The binder covers a mostly helical surface of DNA polymerase III subunit beta from a Rhodospirillales bacterium, where acidic side chains lie among aromatic and small nonpolar ones.

The target sequence, possibly a single domain: MHRNDVIHALREHTADIQDFGALSMNLFGSVAHDEAGHDSDIDLFIDYAPDGEFTVIELLQLKRYLADVLGTEVDLTTRDGLHPLLRDEIIQSAVKVF

The starting binder, an antibody Fv: VH: EVQLVESGGGLIQPGGSLRLSCAASGFTIEDVSMSWVRQAPGKGLEWVSVIHWDDQTRYADSVKGRFTISRDNSKNTLYLQMSSLRAEDTAVYYCARIKRFIFDYWGQGTMVTVSS VL: DIQMTQSPFTLSASVGDRVTITCRASQSTFTPLNWYQQKPGKAPKLLIYATMFNASGVPSRFSGSESGTDFTLTISSLQPEDFATYYCQQRPPYSYTFGQGTKVEIK

Predicted complex (target, then binder):
Amino acid sequence: MHRNDVIHALREHTADIQDFGALSMNLFGSVAHDEAGHDSDIDLFIDYAPDGEFTVIELLQLKRYLADVLGTEVDLTTRDGLHPLLRDEIIQSAVKVF
Amino acid sequence: EVQLVESGGGLIQPGGSLRLSCAASGFTIEDVSMSWVRQAPGKGLEWVSVIHWDDQTRYADSVKGRFTISRDNSKNTLYLQMSSLRAEDTAVYYCARIKRFIFDYWGQGTMVTVSS
Amino acid sequence: DIQMTQSPFTLSASVGDRVTITCRASQSTFTPLNWYQQKPGKAPKLLIYATMFNASGVPSRFSGSESGTDFTLTISSLQPEDFATYYCQQRPPYSYTFGQGTKVEIK
Repeated sequence: MHRNDVIHALREHTADIQDFGALSMNLFGSVAHDEAGHDSDIDLFIDYAPDGEFTVIELLQLKRYLADVLGTEVDLTTRDGLHPLLRDEIIQSAVKVF
Repeated sequence: EVQLVESGGGLIQPGGSLRLSCAASGFTIEDVSMSWVRQAPGKGLEWVSVIHWDDQTRYADSVKGRFTISRDNSKNTLYLQMSSLRAEDTAVYYCARIKRFIFDYWGQGTMVTVSS
Repeated sequence: DIQMTQSPFTLSASVGDRVTITCRASQSTFTPLNWYQQKPGKAPKLLIYATMFNASGVPSRFSGSESGTDFTLTISSLQPEDFATYYCQQRPPYSYTFGQGTKVEIK
């Protein structure tokens, strides 16, 4: 999938994604920069509500939801779950979905 | 403390119209998704419609174009406007709250009978 | 377009029996499934969410699992209060489709 196809699909499901407790969604990695090969993973990170209602269970469920939306498995993490050495670079270059 | 109370059911002739109401207490319906689910006598559960907290709506194919889900946030009340009613619409209609795609609270239902 | 086929339609069992109920999806999905219990004249009650997690207050004799296109609800040792009808429920990004139901009756 091309970057714009991924963004359009995700935006159509914003309300459902927010129901999991995701406050934002960001695309990064090779798909975000239109450098993806056919087998490239879709890399996403989110911000979530700090109220304690977003847990690893919600993250797993959201990952599975997005896999069906996009027709392929996704790499989903949180902002604070990004690799510390790469976090600032990823955030600076990520494409905001919402 | 969460309660959902349906009303507005009754006997109606085919082709008729009816509006169901669901009064919610113990939570604010504006903050969540709400749904109608029906069950024909002796039959299984059938999802009818959902309204999301951002007012987007979805409908089962069997009711599209005939039923409209809505809410009045000032009254904390969910509605189902039914028109062009058919015999196969005969059912108990449940109001339900949705959280994380789970029907976590249900009312006791209101009976709609579509018969000549 | 995912159809959920629930089996068996009716199941006769005795107290203490192990009971297994299956929902089969018409195609492979990533999406988990929910399970509900309904007693006569009552509204349904959530039993299992996200395929395998017991809802609050649900006894540990209830469990859920998945394998391929099959989702399974198991009652390890049936109790008198478990005689009821059980429904699986699909969720977004698909429709909120329910299985046809499995009525568990006293043998």

All structures and binding effects here come from computation, and none has been measured. Binder residues carry H: or L: for the heavy or light chain, while target residues have no prefix. Numbering is sequential along each chain. Each round edits the parent sequence, the best design so far, and is compared with it.

## Round 1

What does L:F30T do in CDR-L1?

It is predicted to diminish binding and is dropped. L:Phe30 rests against Arg64, Ala67, Asp68 and Glu73, with backbone hydrogen bonds to Arg64 and Asp68. The threonine variant cannot be placed reliably, but its shorter side chain probably covers less of this patch.

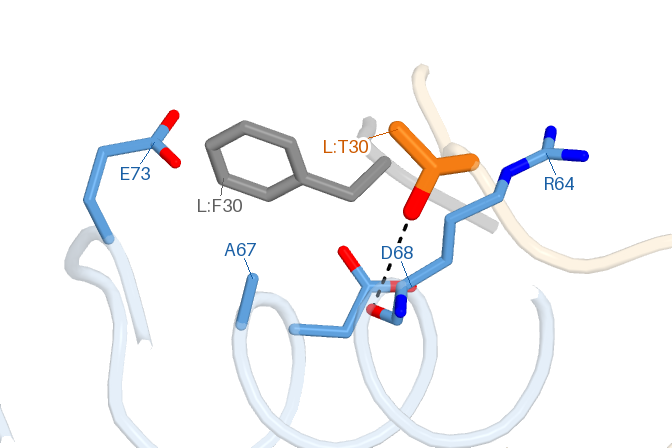
L:F30T near Arg64, Ala67, Asp68 and Glu73, with the old side chain gray, the new one orange and target residues blue. Here and below, any dashes link polar atoms that lie close in one sampled model; some don't hold up in repeat predictions, and the text doesn't count them.

## Round 2

How does H:F101G in CDR-H3 fare?

Predicted affinity is lower, so the parent sequence stays. H:Phe101 nestles against Asp16, Phe20 and Tyr65. The variant's pose is uncertain, but glycine presumably gives up the aromatic packing and may also loosen the loop.

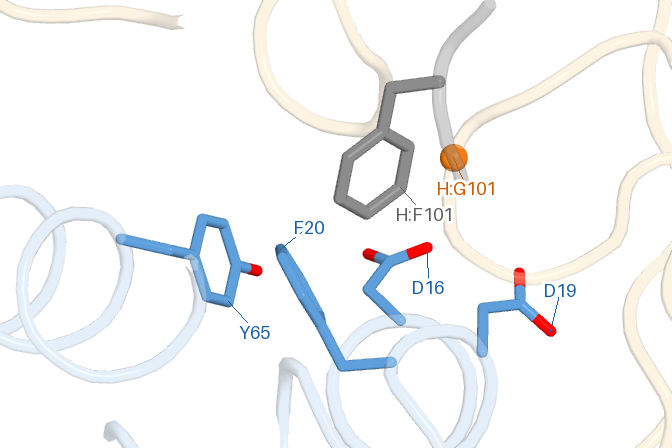
H:F101G beside Asp16, Asp19, Phe20 and Tyr65.

## Round 3

What follows from H:W53V in CDR-H2?

The variant is predicted to bind more weakly and is set aside. H:Trp53 lies against Ala15 and Gln18 and hydrogen-bonds to Asp19. No dependable pose emerges for valine, whose smaller side chain lacks a hydrogen-bond donor and likely cannot fill either role.

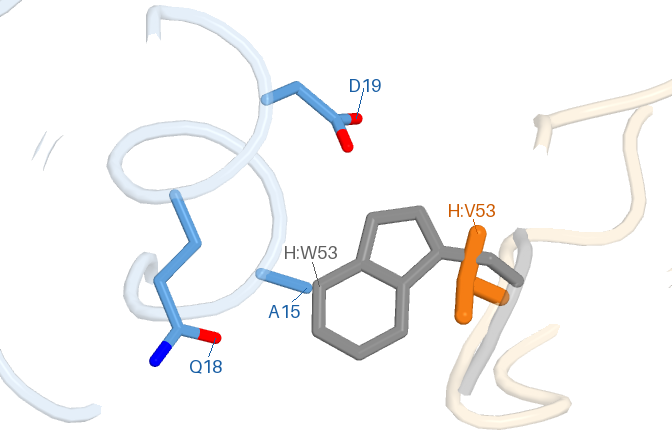
H:W53V laid onto the earlier pose, near Ala15, Gln18 and Asp19.

## Round 4

What happens with H:K99R + L:R91K, in CDR-H3 and CDR-L3?

The pair is predicted to boost binding, and both swaps carry forward. L:Arg91 hydrogen-bonds to Gln61, whereas L:Lys91 forms a salt bridge with Asp16 and leans on Tyr65. H:Lys99 has no lasting target contact, and H:Arg99 only grazes Asp19 and Glu53.

Elsewhere, H:His52 now meets Ala15, L:Pro32 meets Gln61, and H:Arg58 hydrogen-bonds to the Glu12 backbone. The hydrogen bonds from H:Trp53 to Asp19 and L:Tyr94 to Asp68 disappear, as does the packing of L:Pro93 against Tyr65. The new salt bridge is a plausible contributor, but neither swap can be credited alone.

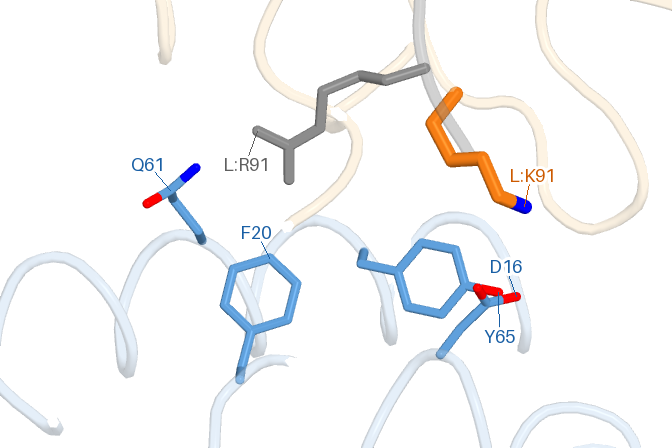
L:R91K among Asp16, Phe20, Gln61 and Tyr65.

## Round 5

How does L:K91W in CDR-L3 compare?

It is predicted to bind far worse, and lysine stays. Tryptophan has no charge with which to replace the salt bridge to Asp16, and its bulk may crowd Tyr65. Without a trustworthy pose, both explanations remain inferences.

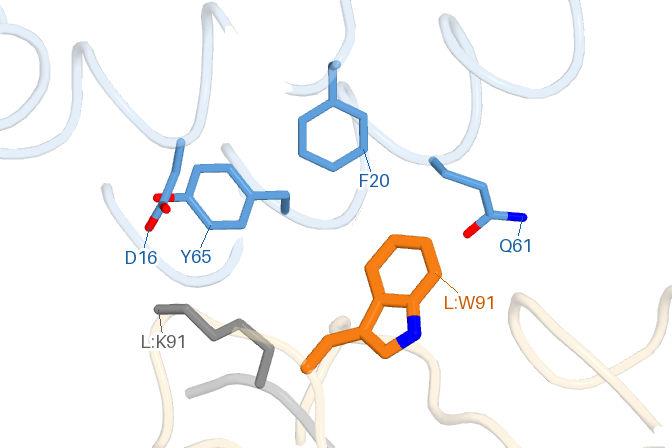
L:K91W among Asp16, Phe20, Gln61 and Tyr65.

## Round 6

What is the effect of H:S33F in CDR-H1?

This design is predicted to bind more tightly and becomes the parent sequence. H:Ser33 makes no consistent contact, while H:Phe33 reaches Ala15, Asp16 and Asp19. H:Trp53 also gains packing against Asp19. The ring appears to fill space along the helix that serine leaves open.

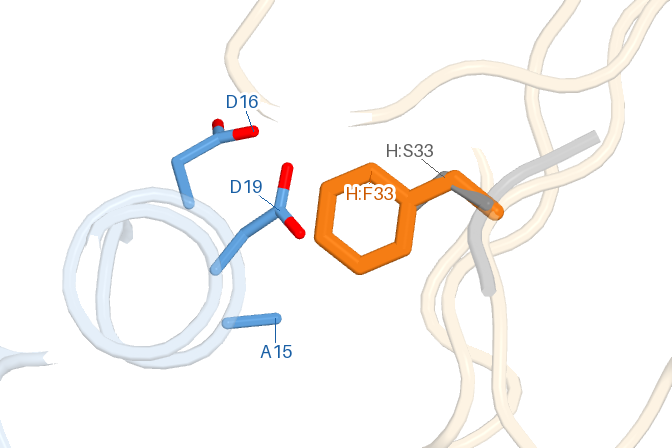
H:S33F beside Ala15, Asp16 and Asp19.

## Round 7

Where does L:P93A + L:Y94T in CDR-L3 lead?

Predicted affinity is lower, and neither swap is kept. L:Ala93 retains proline's backbone hydrogen bonds to His13 and Tyr65 and its contact with Val69, but trades packing against Asp68 for a backbone hydrogen bond. L:Tyr94 hydrogen-bonds to Glu12 and rests on His13, whereas L:Thr94 merely brushes His13.

Nearby, L:Thr31 gains contact with Tyr65 but loses a hydrogen bond to Asp68. Packing also lapses between L:Phe30 and Ala67 and between L:Pro32 and Arg64. Shorter reach or a looser loop could be responsible, and the swaps' effects cannot be separated.

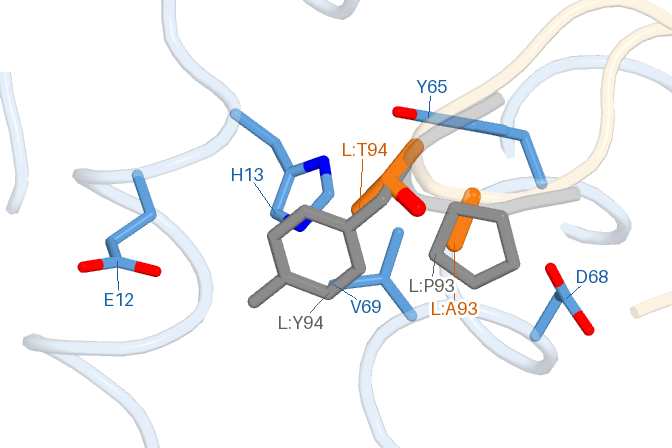
L:P93A + L:Y94T near Glu12, His13, Tyr65, Asp68 and Val69.

## Round 8

What does L:F30T do in CDR-L1 of the current parent sequence?

Predicted affinity is about the same, and phenylalanine stays. L:Thr30 keeps the backbone hydrogen bond to Arg64 and replaces the ring's packing against Arg64, Ala67 and Asp68 with a hydrogen bond to Asp68. That bond may offset the loss. The contrast with round 1 suggests that the cost of this swap depends on the rest of the interface.

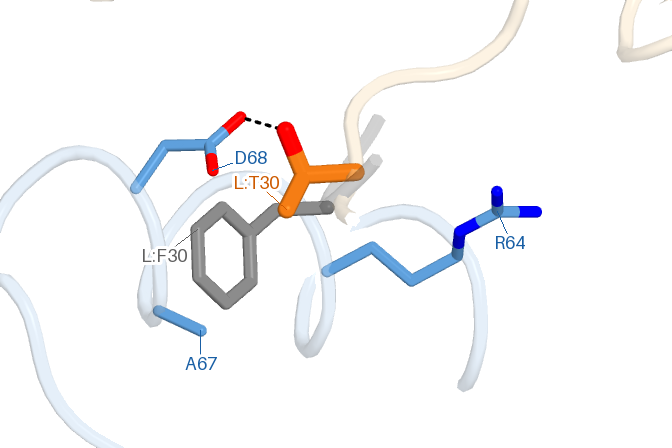
L:F30T beside Arg64, Ala67 and Asp68.

## Round 9

How does L:P93R in CDR-L3 turn out?

It is predicted to bind worse, so proline remains. L:Arg93 preserves the backbone hydrogen bonds to His13 and Tyr65 and the contact with Val69, but loses the packing against Asp68 and gains no salt bridge. Proline's compact, rigid ring may fit this spot more closely.

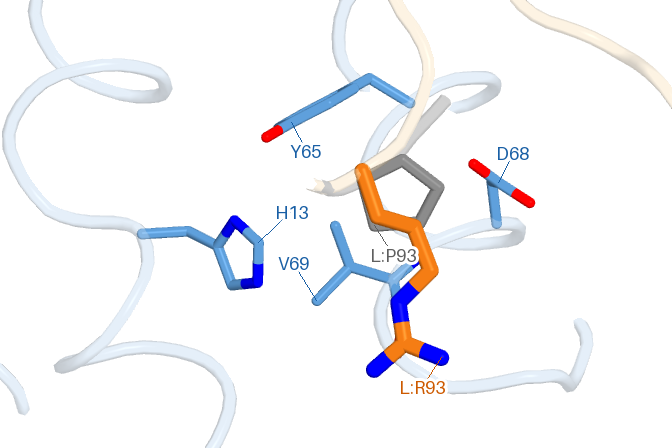
L:P93R near His13, Tyr65, Asp68 and Val69.

## Round 10

What comes of H:F33W + H:R99K, in CDR-H1 and CDR-H3?

The variant is predicted to bind far more weakly and is discarded. In the parent sequence, H:Phe33 sits against Ala15, Asp16 and Asp19, while H:Arg99 just skims Asp19. Tryptophan may be too large, or lysine may support the loop differently. With simultaneous swaps and no reliable pose, the cause stays open.

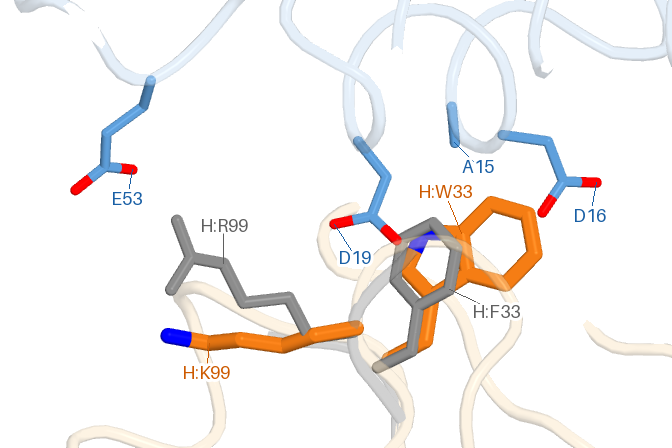
H:F33W + H:R99K laid onto the earlier pose, near Ala15, Asp16, Asp19 and Glu53.

## Round 11

How does L:P32H in CDR-L1 affect binding?

Predicted binding is essentially unchanged, and the parent sequence stands. L:Pro32 contacts Gln61 and Arg64, while L:His32 contacts Phe20 and Gln61. Exchanging Arg64 for Phe20 seems to be a roughly even trade.

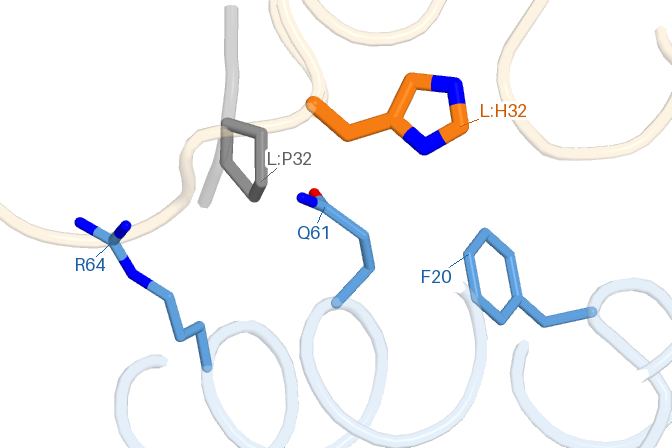
L:P32H beside Phe20, Gln61 and Arg64.

## Round 12

What happens with H:R99N in CDR-H3?

Predicted affinity is far lower, so arginine stays. H:Arg99 has only a glancing contact with Asp19, and the variant has no clear pose, so the contacts do not explain the drop. A long, positive side chain may complement the acidic surroundings or help shape the loop.

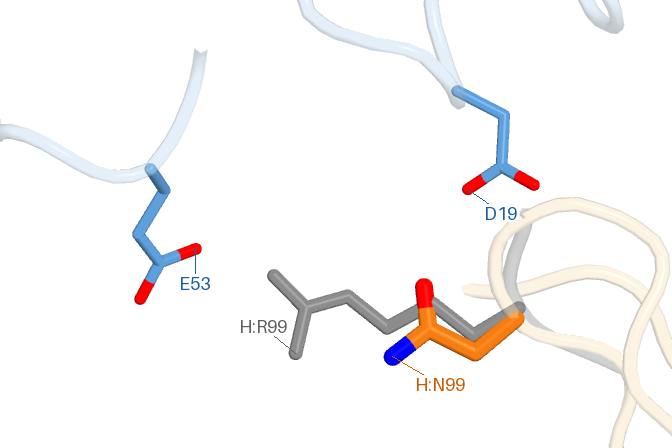
H:R99N laid onto the earlier pose, near Asp19 and Glu53.

## Round 13

How does H:R58H in CDR-H2 fare?

It is predicted to bind about as well and is not adopted. H:Arg58 hydrogen-bonds to the Glu12 backbone, whereas H:His58 makes no persistent contact. L:Pro93 also loses its packing against Asp68. These contacts seem dispensable here, which suggests that the lost Asp68 packing alone does not explain round 9.

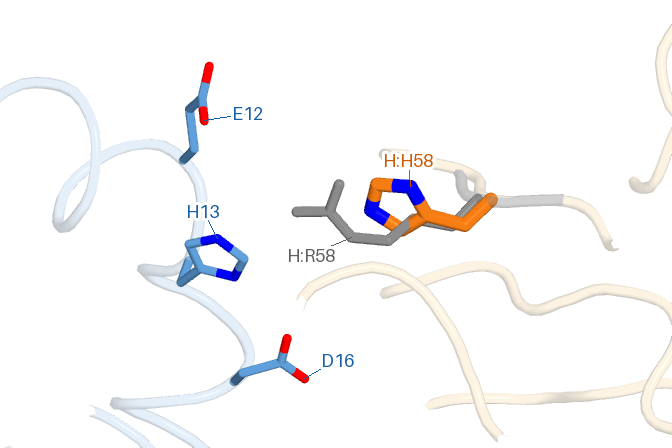
H:R58H near Glu12, His13 and Asp16.

## Round 14

What is the effect of L:P32A in CDR-L1?

Predicted affinity is higher, and the swap joins the parent sequence. L:Pro32 lies against Gln61 and Arg64, while L:Ala32 hardly reaches Arg64, so direct contacts do not account for the gain. A small residue free of proline's backbone constraint may let the loop settle, a benefit that histidine's bulk could cancel.

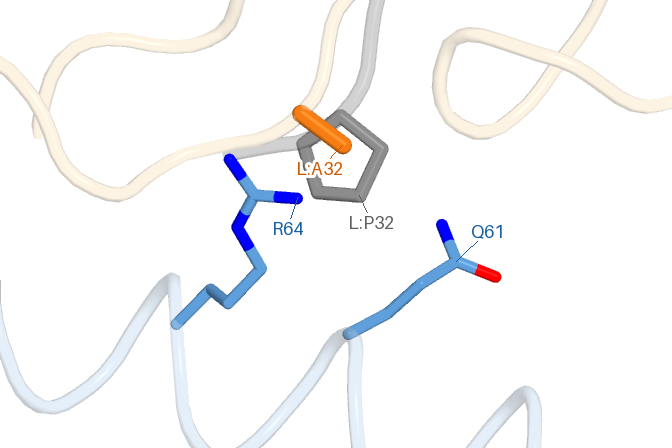
L:P32A beside Gln61 and Arg64.

## Round 15

What follows from L:F53I in CDR-L2?

Predicted affinity holds roughly level, and phenylalanine is retained. Both side chains rest against Ile57, suggesting that this spot accepts a nonpolar partner with or without a ring.

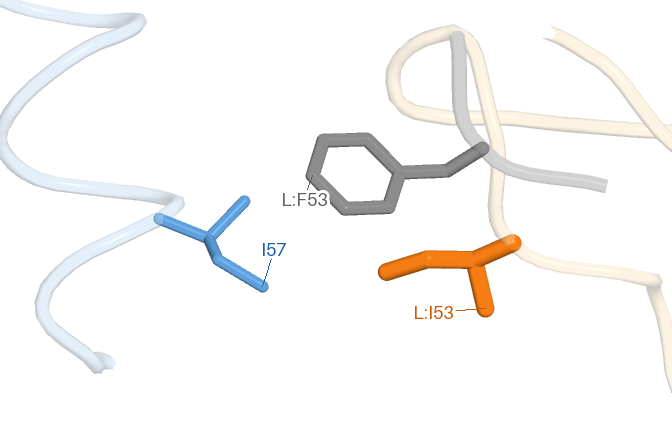
L:F53I beside Ile57.

## The resulting design

The best design overall carries H:S33F + H:K99R + L:P32A + L:R91K. It is predicted to bind far better than the start, and its interface is modelled with confidence.

Its sequence: VH: EVQLVESGGGLIQPGGSLRLSCAASGFTIEDVFMSWVRQAPGKGLEWVSVIHWDDQTRYADSVKGRFTISRDNSKNTLYLQMSSLRAEDTAVYYCARIRRFIFDYWGQGTMVTVSS VL: DIQMTQSPFTLSASVGDRVTITCRASQSTFTALNWYQQKPGKAPKLLIYATMFNASGVPSRFSGSESGTDFTLTISSLQPEDFATYYCQQKPPYSYTFGQGTKVEIK

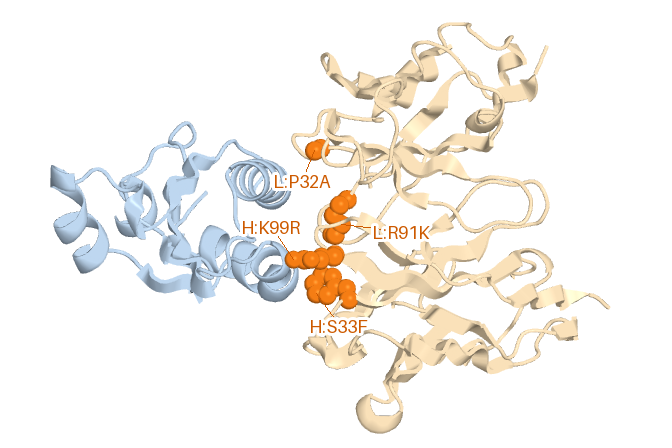
The whole final complex, with the target pale blue, the binder pale orange and side chains that differ from the start as orange spheres.

## What this target wants

The predictions favor aromatic side chains along the helix from Ala15 to Phe20. H:Phe33 and H:Trp53 cover Ala15 and Asp19, while H:Phe101 spans Asp16, Phe20 and neighbouring Tyr65. Around them, they favor complementary charges: L:Lys91 with Asp16, H:Arg99 with Glu53 in the final model, and the untested pairs of H:Arg100 with Glu58 and L:Glu66 with Arg64.

In the light chain, they also favor a small alanine at L:32 and keeping L:Pro93 with L:Tyr94, which together reach Glu12, His13 and the helix around Asp68. There appears to be latitude for isoleucine at L:53, histidine at H:58 and, depending on the surrounding sequence, threonine at L:30.

The changes to avoid, going by predicted affinity, are shrinking H:Trp53 or H:Phe101, replacing the positive charge at L:91 with tryptophan or at H:99 with asparagine, putting arginine at L:93, and the combinations L:P93A + L:Y94T and H:F33W + H:R99K.